The target is the archaeal type I-B CRISPR-associated protein Cas5.

Target sequence: MPKEILSFRLWGDYALYTKPWCNREQQSYLIPPKTSLFGLIGSILGCGKEEYLEKLDFDEIKTGINLKNFEGKELHGYNFMHGKNLDKKTKNLSNPYRNPSRKGALSPTRLEFIRNPEYRIYLYLKDKKIKRQLSDFLRKNKCVFPPYLGQVNLFANFGDFYKTELDEKNVNYSETAAPAEIIDGSEIEGKIYNERLPVKMEEDRSSPKFKSIAISKDNPLKIKDDSKYLIGETTQGSQIVLF

Starting binder sequence: MSEEDFSPEEMKVQQLIIEFYVSAFQFDRALKNGNNNGFLERIRPALIELRKASMKLLKTVKNEELKEDIKDLLKEVPKLIKRIAKVMKELEKQ

Folding the sequences together gives this model.
Amino acid sequence: MPKEILSFRLWGDYALYTKPWCNREQQSYLIPPKTSLFGLIGSILGCGKEEYLEKLDFDEIKTGINLKNFEGKELHGYNFMHGKNLDKKTKNLSNPYRNPSRKGALSPTRLEFIRNPEYRIYLYLKDKKIKRQLSDFLRKNKCVFPPYLGQVNLFANFGDFYKTELDEKNVNYSETAAPAEIIDGSEIEGKIYNERLPVKMEEDRSSPKFKSIAISKDNPLKIKDDSKYLIGETTQGSQIVLF
Amino acid sequence: MSEEDFSPEEMKVQQLIIEFYVSAFQFDRALKNGNNNGFLERIRPALIELRKASMKLLKTVKNEELKEDIKDLLKEVPKLIKRIAKVMKELEKQ
């Protein structure tokens, strides 16, 4: 039986999807991890963490992400302790090594923003109530709280919502990002990015389980036959992988 | 070797610092490019919540270096809130 998939466009001026292993030099994933999508759904629906975020987990949601565009990465260094005298006494804000002292200074941090990202998001949701509520909000282009592209105050736009059906079957290509383990490397054209994204929880539920995810902006990814992930073709003819 | 484990306390403090710098970044954009889409009005409530979260975390954090980071953050957040309010007032005169 076909699975119902929600699809919407997600974009903004900047994203920062912080990687958990980075500290003062924060790098960003190119695509939203599931945890960021949980926050996005929560903001749209206006649910408190007690009600909806307890129901949203890695197994409840399968995600497909088509990186439609981004315009590069921007590195910013910043130290607000010197903001009043920035033009007189402070080093170039883009210099990530400029202020090592901790006395009377907020710790310097480098942030790697993704510039002008645009995604097509595909969601498979097991919970019919959440799916119905989210569909209504997406269709009306409504949100209760401001959605973000990762970090707070990186404002997200969403739109162009539709429901579709996924005909589960093997496909030769995926327009969405896919686990690297199912990529067929025999025909690689264009640039492929790799990110270690959280995909599910460890069996002891203490931490997320990470997998290497291949991402292509320009060309669909050639994939092998697979039965571990949700794979198929939408009514519109899009061939996608959800994980 | 591809991942480092950081304490939960370190991760919480780092997230507050990142949120502050992102707010400052968006403020700088509003100064340079105009207050498009009400960015200044949206950043202020987030900074107020950031201050509250920082004060709460300061009560429970045991690491002295992390306490100093939070104290520095608590010095800087009200300054940014005040600067935003001043800029918003100046824009209303135009």

All structures and changes in binding described here are computed predictions, not measurements.

## Mutant 1: S2A

With S2A in place, the target is predicted to be engaged about as well as by the starting design. Binder position 2 lies in the N-terminal loop and makes no stable target contact as serine or alanine. Elsewhere, binder Asp72 loses contact with target Leu106 at no evident cost. The starting design remains the reference, the best design so far, from which each mutant is made and against which it is compared.

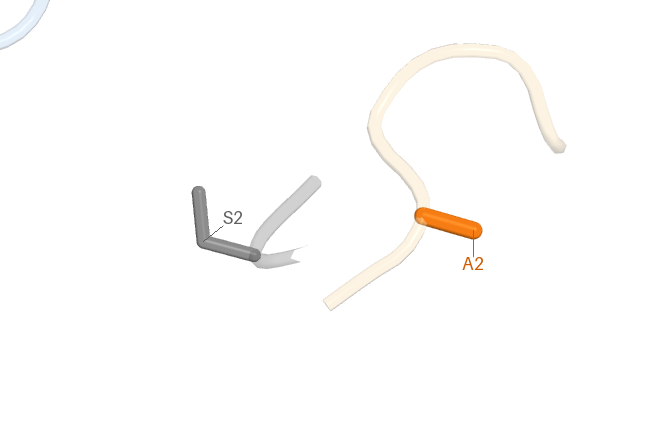
S2A, with the old binder overlaid on the new pose, the old side chain in gray and the new in orange; target residues, blue in close-ups, are too distant to appear here. Dashes in these pictures mark polar contacts in a single prediction; the text follows the consensus of the predictions, so the two can differ.

## Mutant 2: M1Q, Y21F and F39K

Carrying M1Q, Y21F and F39K, the binder is expected to bind more strongly than the reference. Binder position 1 has no stable target contact before or after. In helix 1, Phe21 lies against target Tyr78, Asn79, Phe80 and Thr109 just as tyrosine does, suggesting that this patch needs no hydroxyl on the ring.

In helix 2, position 39 trades packing against target Phe155 for a salt bridge between the new lysine and target Asp13. The binder shifts on the target, and its Arg29 changes salt-bridge partner from target Asp13 to Glu74. Pairing both acidic residues may explain the gain, although no replacement is tested alone. All three are carried forward in the new reference.

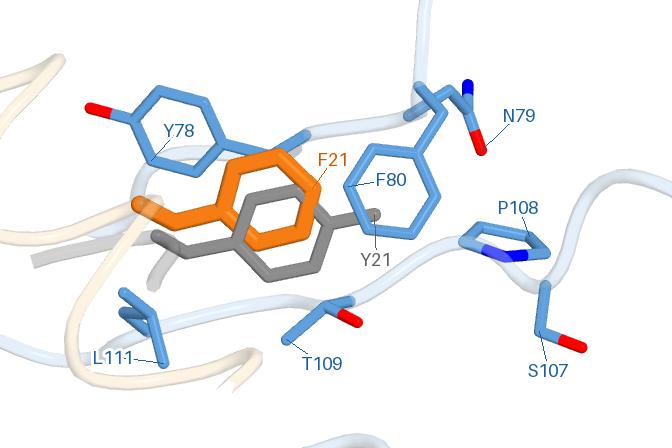
Y21F, shown with target Tyr78, Asn79, Phe80, Thr109 and their neighbors.

## Mutant 3: I43M

The predicted interface with I43M is far better than that of the reference. At this helix 2 position, both isoleucine and methionine contact target Asn153 and Phe155. Methionine is longer, unbranched and more flexible, so it may fit this target loop more closely, though the unchanged partners do not themselves explain so large a gain.

New contacts also appear elsewhere: binder Arg29 hydrogen-bonds to target His76, binder Lys39 reaches target Phe155, and binder Glu65 meets target Lys103. Binder Val22 loses contact with target Asn153. I43M is retained, and this mutant becomes the reference.

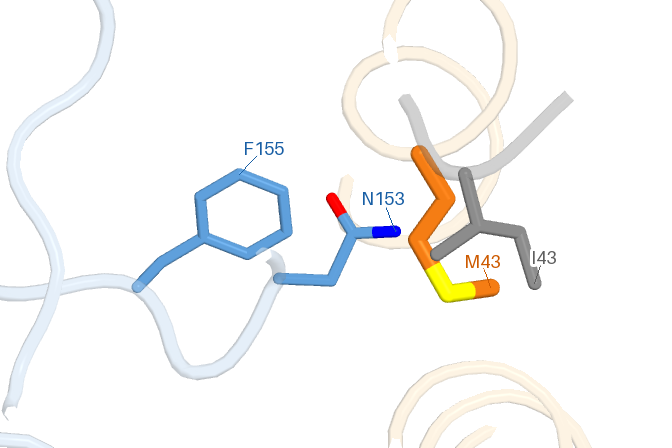
I43M beside target Asn153 and Phe155.

## Mutant 4: V22T and Q26A

In the predictions, V22T and Q26A together make the binder hold the target more tightly than the reference does. Both lie in helix 1. Thr22 keeps the valine's contacts with target Gln151 and Leu154 but loses that with Phe113; it is similar in size, and its hydroxyl may suit this partly polar site. Binder Gln26 hydrogen-bonds to the backbone of target Asn153 and touches Leu154, whereas Ala26 simply rests against Asn153.

Binder Ser23 now also packs against target Asn153, while binder Glu65 loses target Lys103. A smaller residue at position 26 may let the helix settle against the target loop, outweighing the lost hydrogen bond, but the two effects cannot be separated. Both replacements enter the reference.

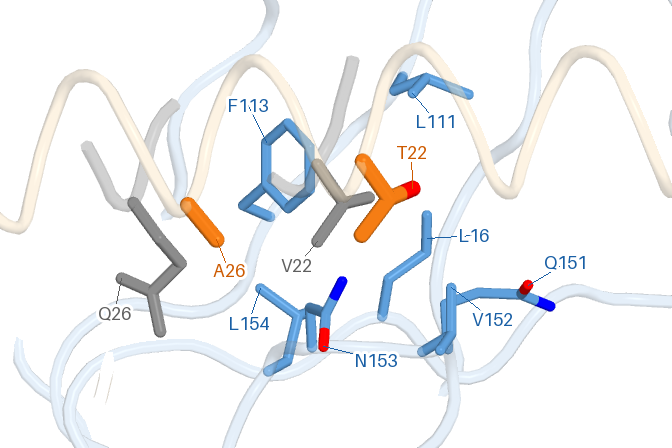
V22T and Q26A, with target residues including Phe113, Gln151, Asn153 and Leu154.

## Mutant 5: N33D and A46L

Against the target, the mutant with N33D and A46L is predicted to perform worse than the reference. Position 33 in helix 1 forms no lasting target contact as either residue. In helix 2, Ala46 only grazes target Tyr148, Val152 and Asn153, while the larger leucine packs against Tyr148.

Binder Phe20, Phe21 and Ala24 gain contact with target Tyr97, but binder Met43 loses target Phe155, and binder Val13 and Ile17 lose target Leu106. The added bulk may disturb the seating of helix 2, although an effect of the new charge at position 33 cannot be excluded. Neither replacement is kept.

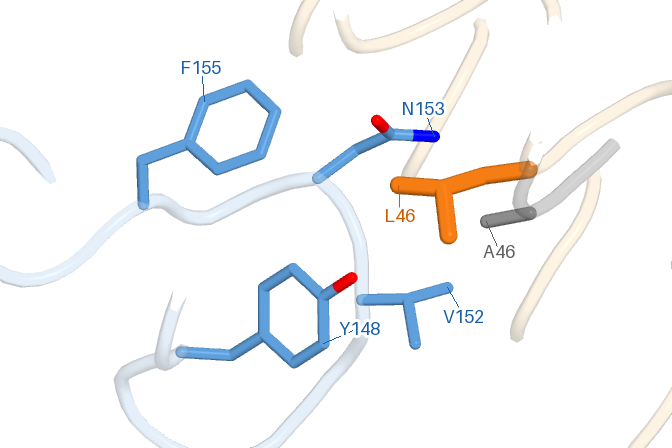
A46L among target Tyr148, Val152, Asn153 and Phe155.

## Mutant 6: T22M

With T22M in place, modelled engagement of the target is far worse than with the reference. Binder Thr22, in the middle of the helix 1 contact surface, touches target Gln151 and Leu154. Methionine keeps Gln151, loses Leu154 and reaches target Leu16, Leu111 and Phe113.

Although these hydrophobic partners suit methionine chemically, the binder is displaced. Its Ile17 loses target Phe80 and its Ile18 loses target Leu111 and Gln151, while new contacts form with target Leu106 and Pro108. The site probably has room for valine or threonine but accepts a long side chain only by moving the helix. Thr22 stays.

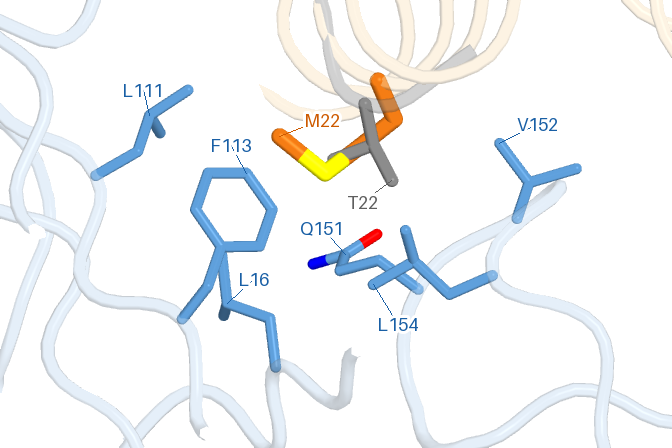
T22M, with target Leu16, Leu111, Phe113, Gln151, Val152 and Leu154.

## Mutant 7: D72L

Carrying D72L, the binder has about the same expected affinity as the reference. Asp72 in helix 3 lies against target Phe80, and leucine touches both Phe80 and Leu106, an apparently better chemical match. The binder also gains contacts with target Tyr97. However, binder Val13 and Leu66 lose target Leu106, and binder Asp69 loses its hydrogen bond to that residue's backbone. The gains and losses may cancel, and D72L is not adopted.

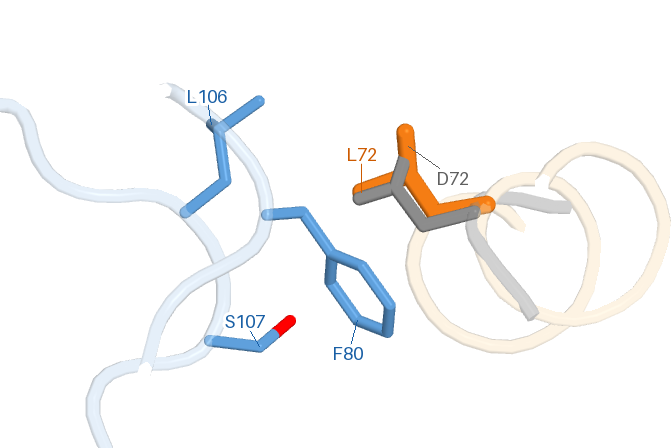
D72L near target Phe80, Leu106 and Ser107.

## Mutant 8: F6M and D72V

The computed interface with F6M and D72V is about as good as that of the reference. In the binder's N-terminal loop, Phe6 contacts target Asn23 and Leu106, whereas methionine retains only Asn23. Binder Val72, like leucine before it, adds target Leu106 to the existing contact with Phe80.

The binder repositions, bringing its Phe21 and Glu76 to target Tyr97 and taking its Val13, Ile17 and Leu66 off target Leu106. Again, contacts seem to be redistributed without net benefit. The reference is unchanged.

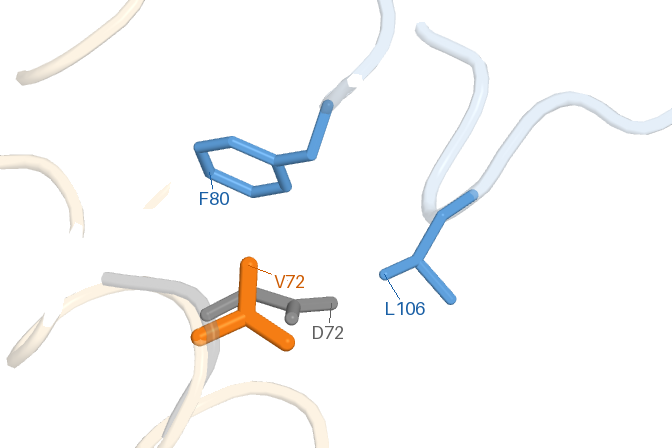
D72V alongside target Phe80 and Leu106.

## Mutant 9: S23K

S23K makes the binder's predicted hold on the target far weaker than that of the reference. Ser23 in helix 1 both packs against and hydrogen-bonds to target Asn153; lysine keeps the packing but not the bond. Nearby, binder Gln15 loses its hydrogen bond to target Gln151, binder Glu19 loses target Val152, and binder Met43 loses target Phe155.

A new contact between binder Phe25 and target Leu154 does not compensate. The pattern suggests that serine's short hydroxyl side chain allows a close approach to this loop that a long, charged one disrupts. Ser23 is retained.

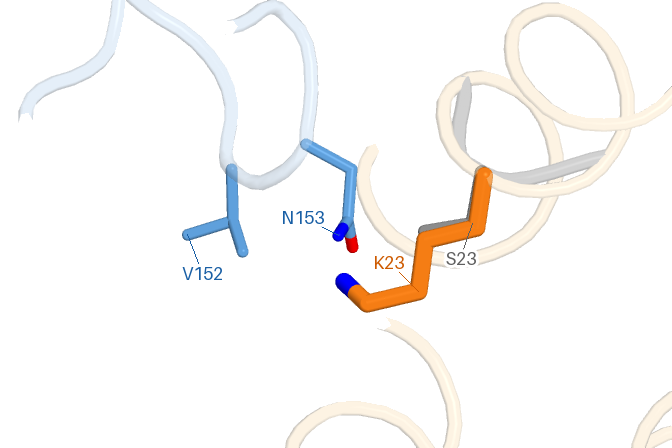
S23K next to target Val152 and Asn153.

## Mutant 10: I17T and N33S

Against the target, the mutant with I17T and N33S is computed to perform on par with the reference. Ile17 in helix 1 spans target Phe80 and Leu106, while the smaller, more polar threonine touches only Phe80. Binder position 33 still has no stable target partner. The contact from position 17 to target Leu106 thus appears dispensable. Neither replacement is carried forward.

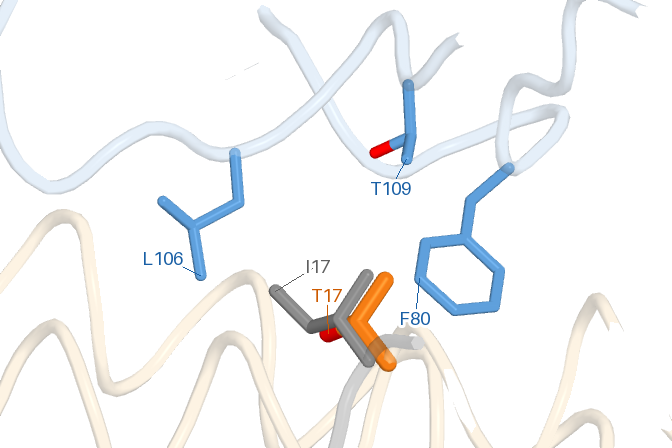
I17T, with target Phe80, Leu106 and Thr109.

## Mutant 11: R83K

With R83K in place, the binder is predicted to engage the target about as well as the reference does. Arg83 in helix 3 merely brushes target Thr90, and lysine preserves the charge but has no steady partner. Binder Asp69 also stops packing against target Leu106. Position 83 seems too peripheral for this conservative change to matter, and the reference stands.

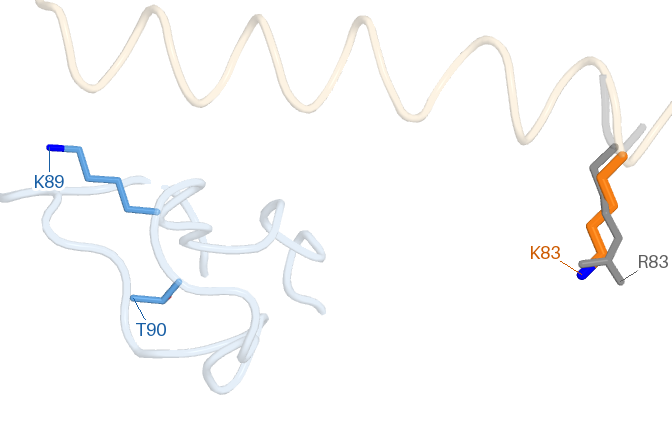
R83K near target Lys89 and Thr90.

## Mutant 12: E3N

Carrying E3N, the binder is expected to bind much like the reference. In the binder's N-terminal loop, both glutamate and asparagine make only glancing contact with target Asn23, so the negative charge appears to contribute little. The replacement is not kept.

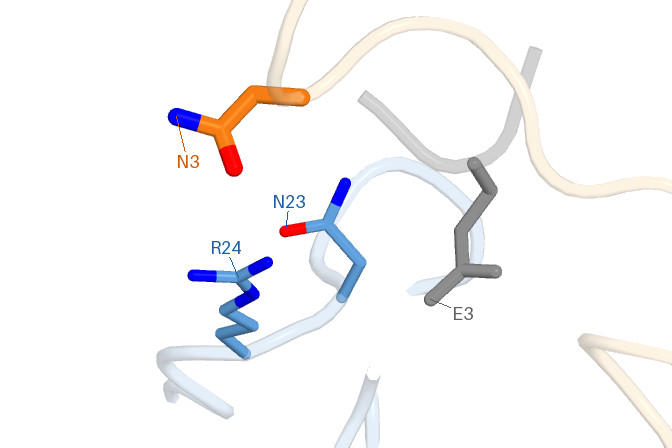
E3N near target Asn23 and Arg24, with the old binder overlaid on the new pose.

## Mutant 13: A24I, R29S and M43S

The modelled interface with A24I, R29S and M43S is worse than that of the reference. In helix 1, Ala24 scarcely reaches target Leu93, whereas isoleucine packs against target Tyr78. Binder Arg29 lies against target Tyr14, forms a salt bridge with Glu74 and hydrogen-bonds to His76; serine retains only a marginal contact with Tyr14. In helix 2, Ser43 keeps target Asn153 but falls short of Phe155.

Among other changes, binder Ser23 no longer packs against target Asn153. Shortening the two long side chains is the likeliest cause of the decline, though the three replacements are not tested separately. None is retained.

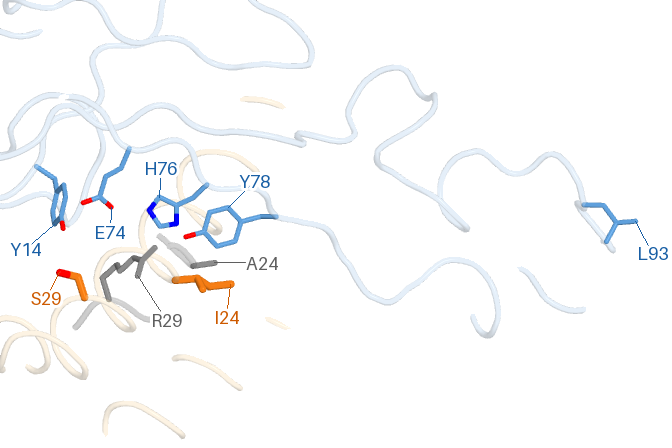
R29S and A24I, with target Tyr14, Glu74, His76, Tyr78 and Leu93.

## Mutant 14: E10N

E10N leaves the binder's predicted hold on the target about equal to that of the reference. Glu10, early in helix 1, lightly touches target Leu106, and asparagine makes no persistent contact. Binder Val13 and Ile17 lose target Leu106, and binder Gln14 loses its hydrogen bond to the backbone of target Asn23, suggesting that this end of the interface tolerates loosening. Glu10 stays.

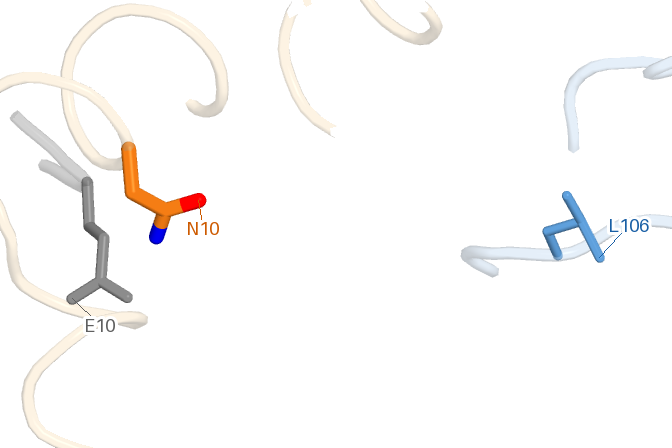
E10N, shown with target Leu106.

## Mutant 15: E3L

Against the target, the E3L mutant performs on par with the reference in the predictions. This binder loop position exchanges a faint contact with target Asn23 for an equally faint one with Trp21, so the hydrophobic side chain finds little to pack against. Binder Val13, Ile17 and Leu66 lose target Leu106 without apparent penalty. E3L is not adopted.

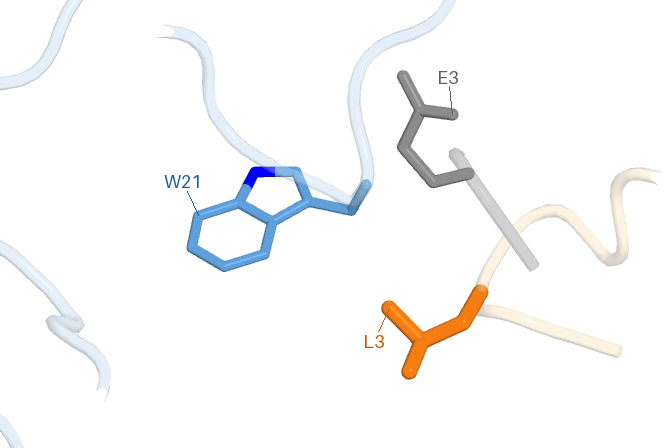
E3L near target Trp21, with the old binder overlaid on the new pose.

## Final design

The best design overall is mutant 4, which carries M1Q, Y21F, V22T, Q26A, F39K and I43M. Its predicted binding is far better than that of the starting design, and its interface is modelled with confidence.

Final binder sequence: QSEEDFSPEEMKVQQLIIEFFTSAFAFDRALKNGNNNGKLERMRPALIELRKASMKLLKTVKNEELKEDIKDLLKEVPKLIKRIAKVMKELEKQ

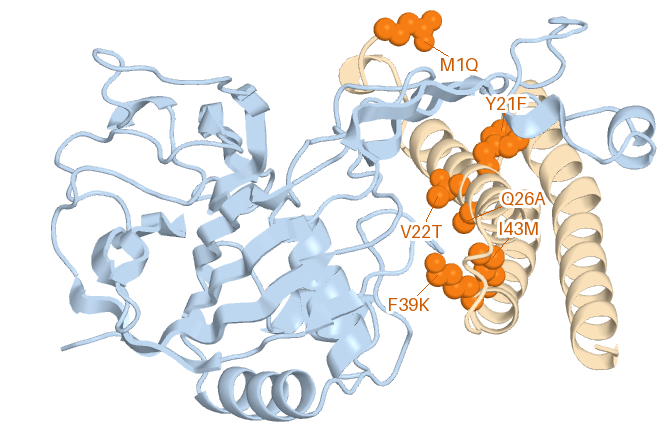
The final complex, with the target in pale blue, the binder in pale orange and side chains that differ from the start as orange spheres.

## What the predictions favor

The predictions favor a binder that fits closely against the target loop from Gln151 to Phe155. On helix 1 this means small side chains: threonine at 22, a hydrogen-bonding serine at 23 and alanine at 26. On helix 2, a flexible, hydrophobic methionine at 43 covers target Asn153 and Phe155 and gives the only gain traced to a single replacement.

Around this core, the favored design places aromatic Phe21 against target Tyr78 and Phe80, and Phe25 against target Tyr14, His76 and Phe113. Long, positively charged binder residues at 29 and 39 pair with target Glu74 and Asp13, respectively.

The predictions argue against long side chains at binder positions 22 and 23 and, less certainly, against added bulk at 46 or shortening 29 and 43. The replacements tried at binder positions 2, 3, 6, 10, 17, 72 and 83 offer no predicted advantage, and contacts with target Leu106 often come and go with little effect.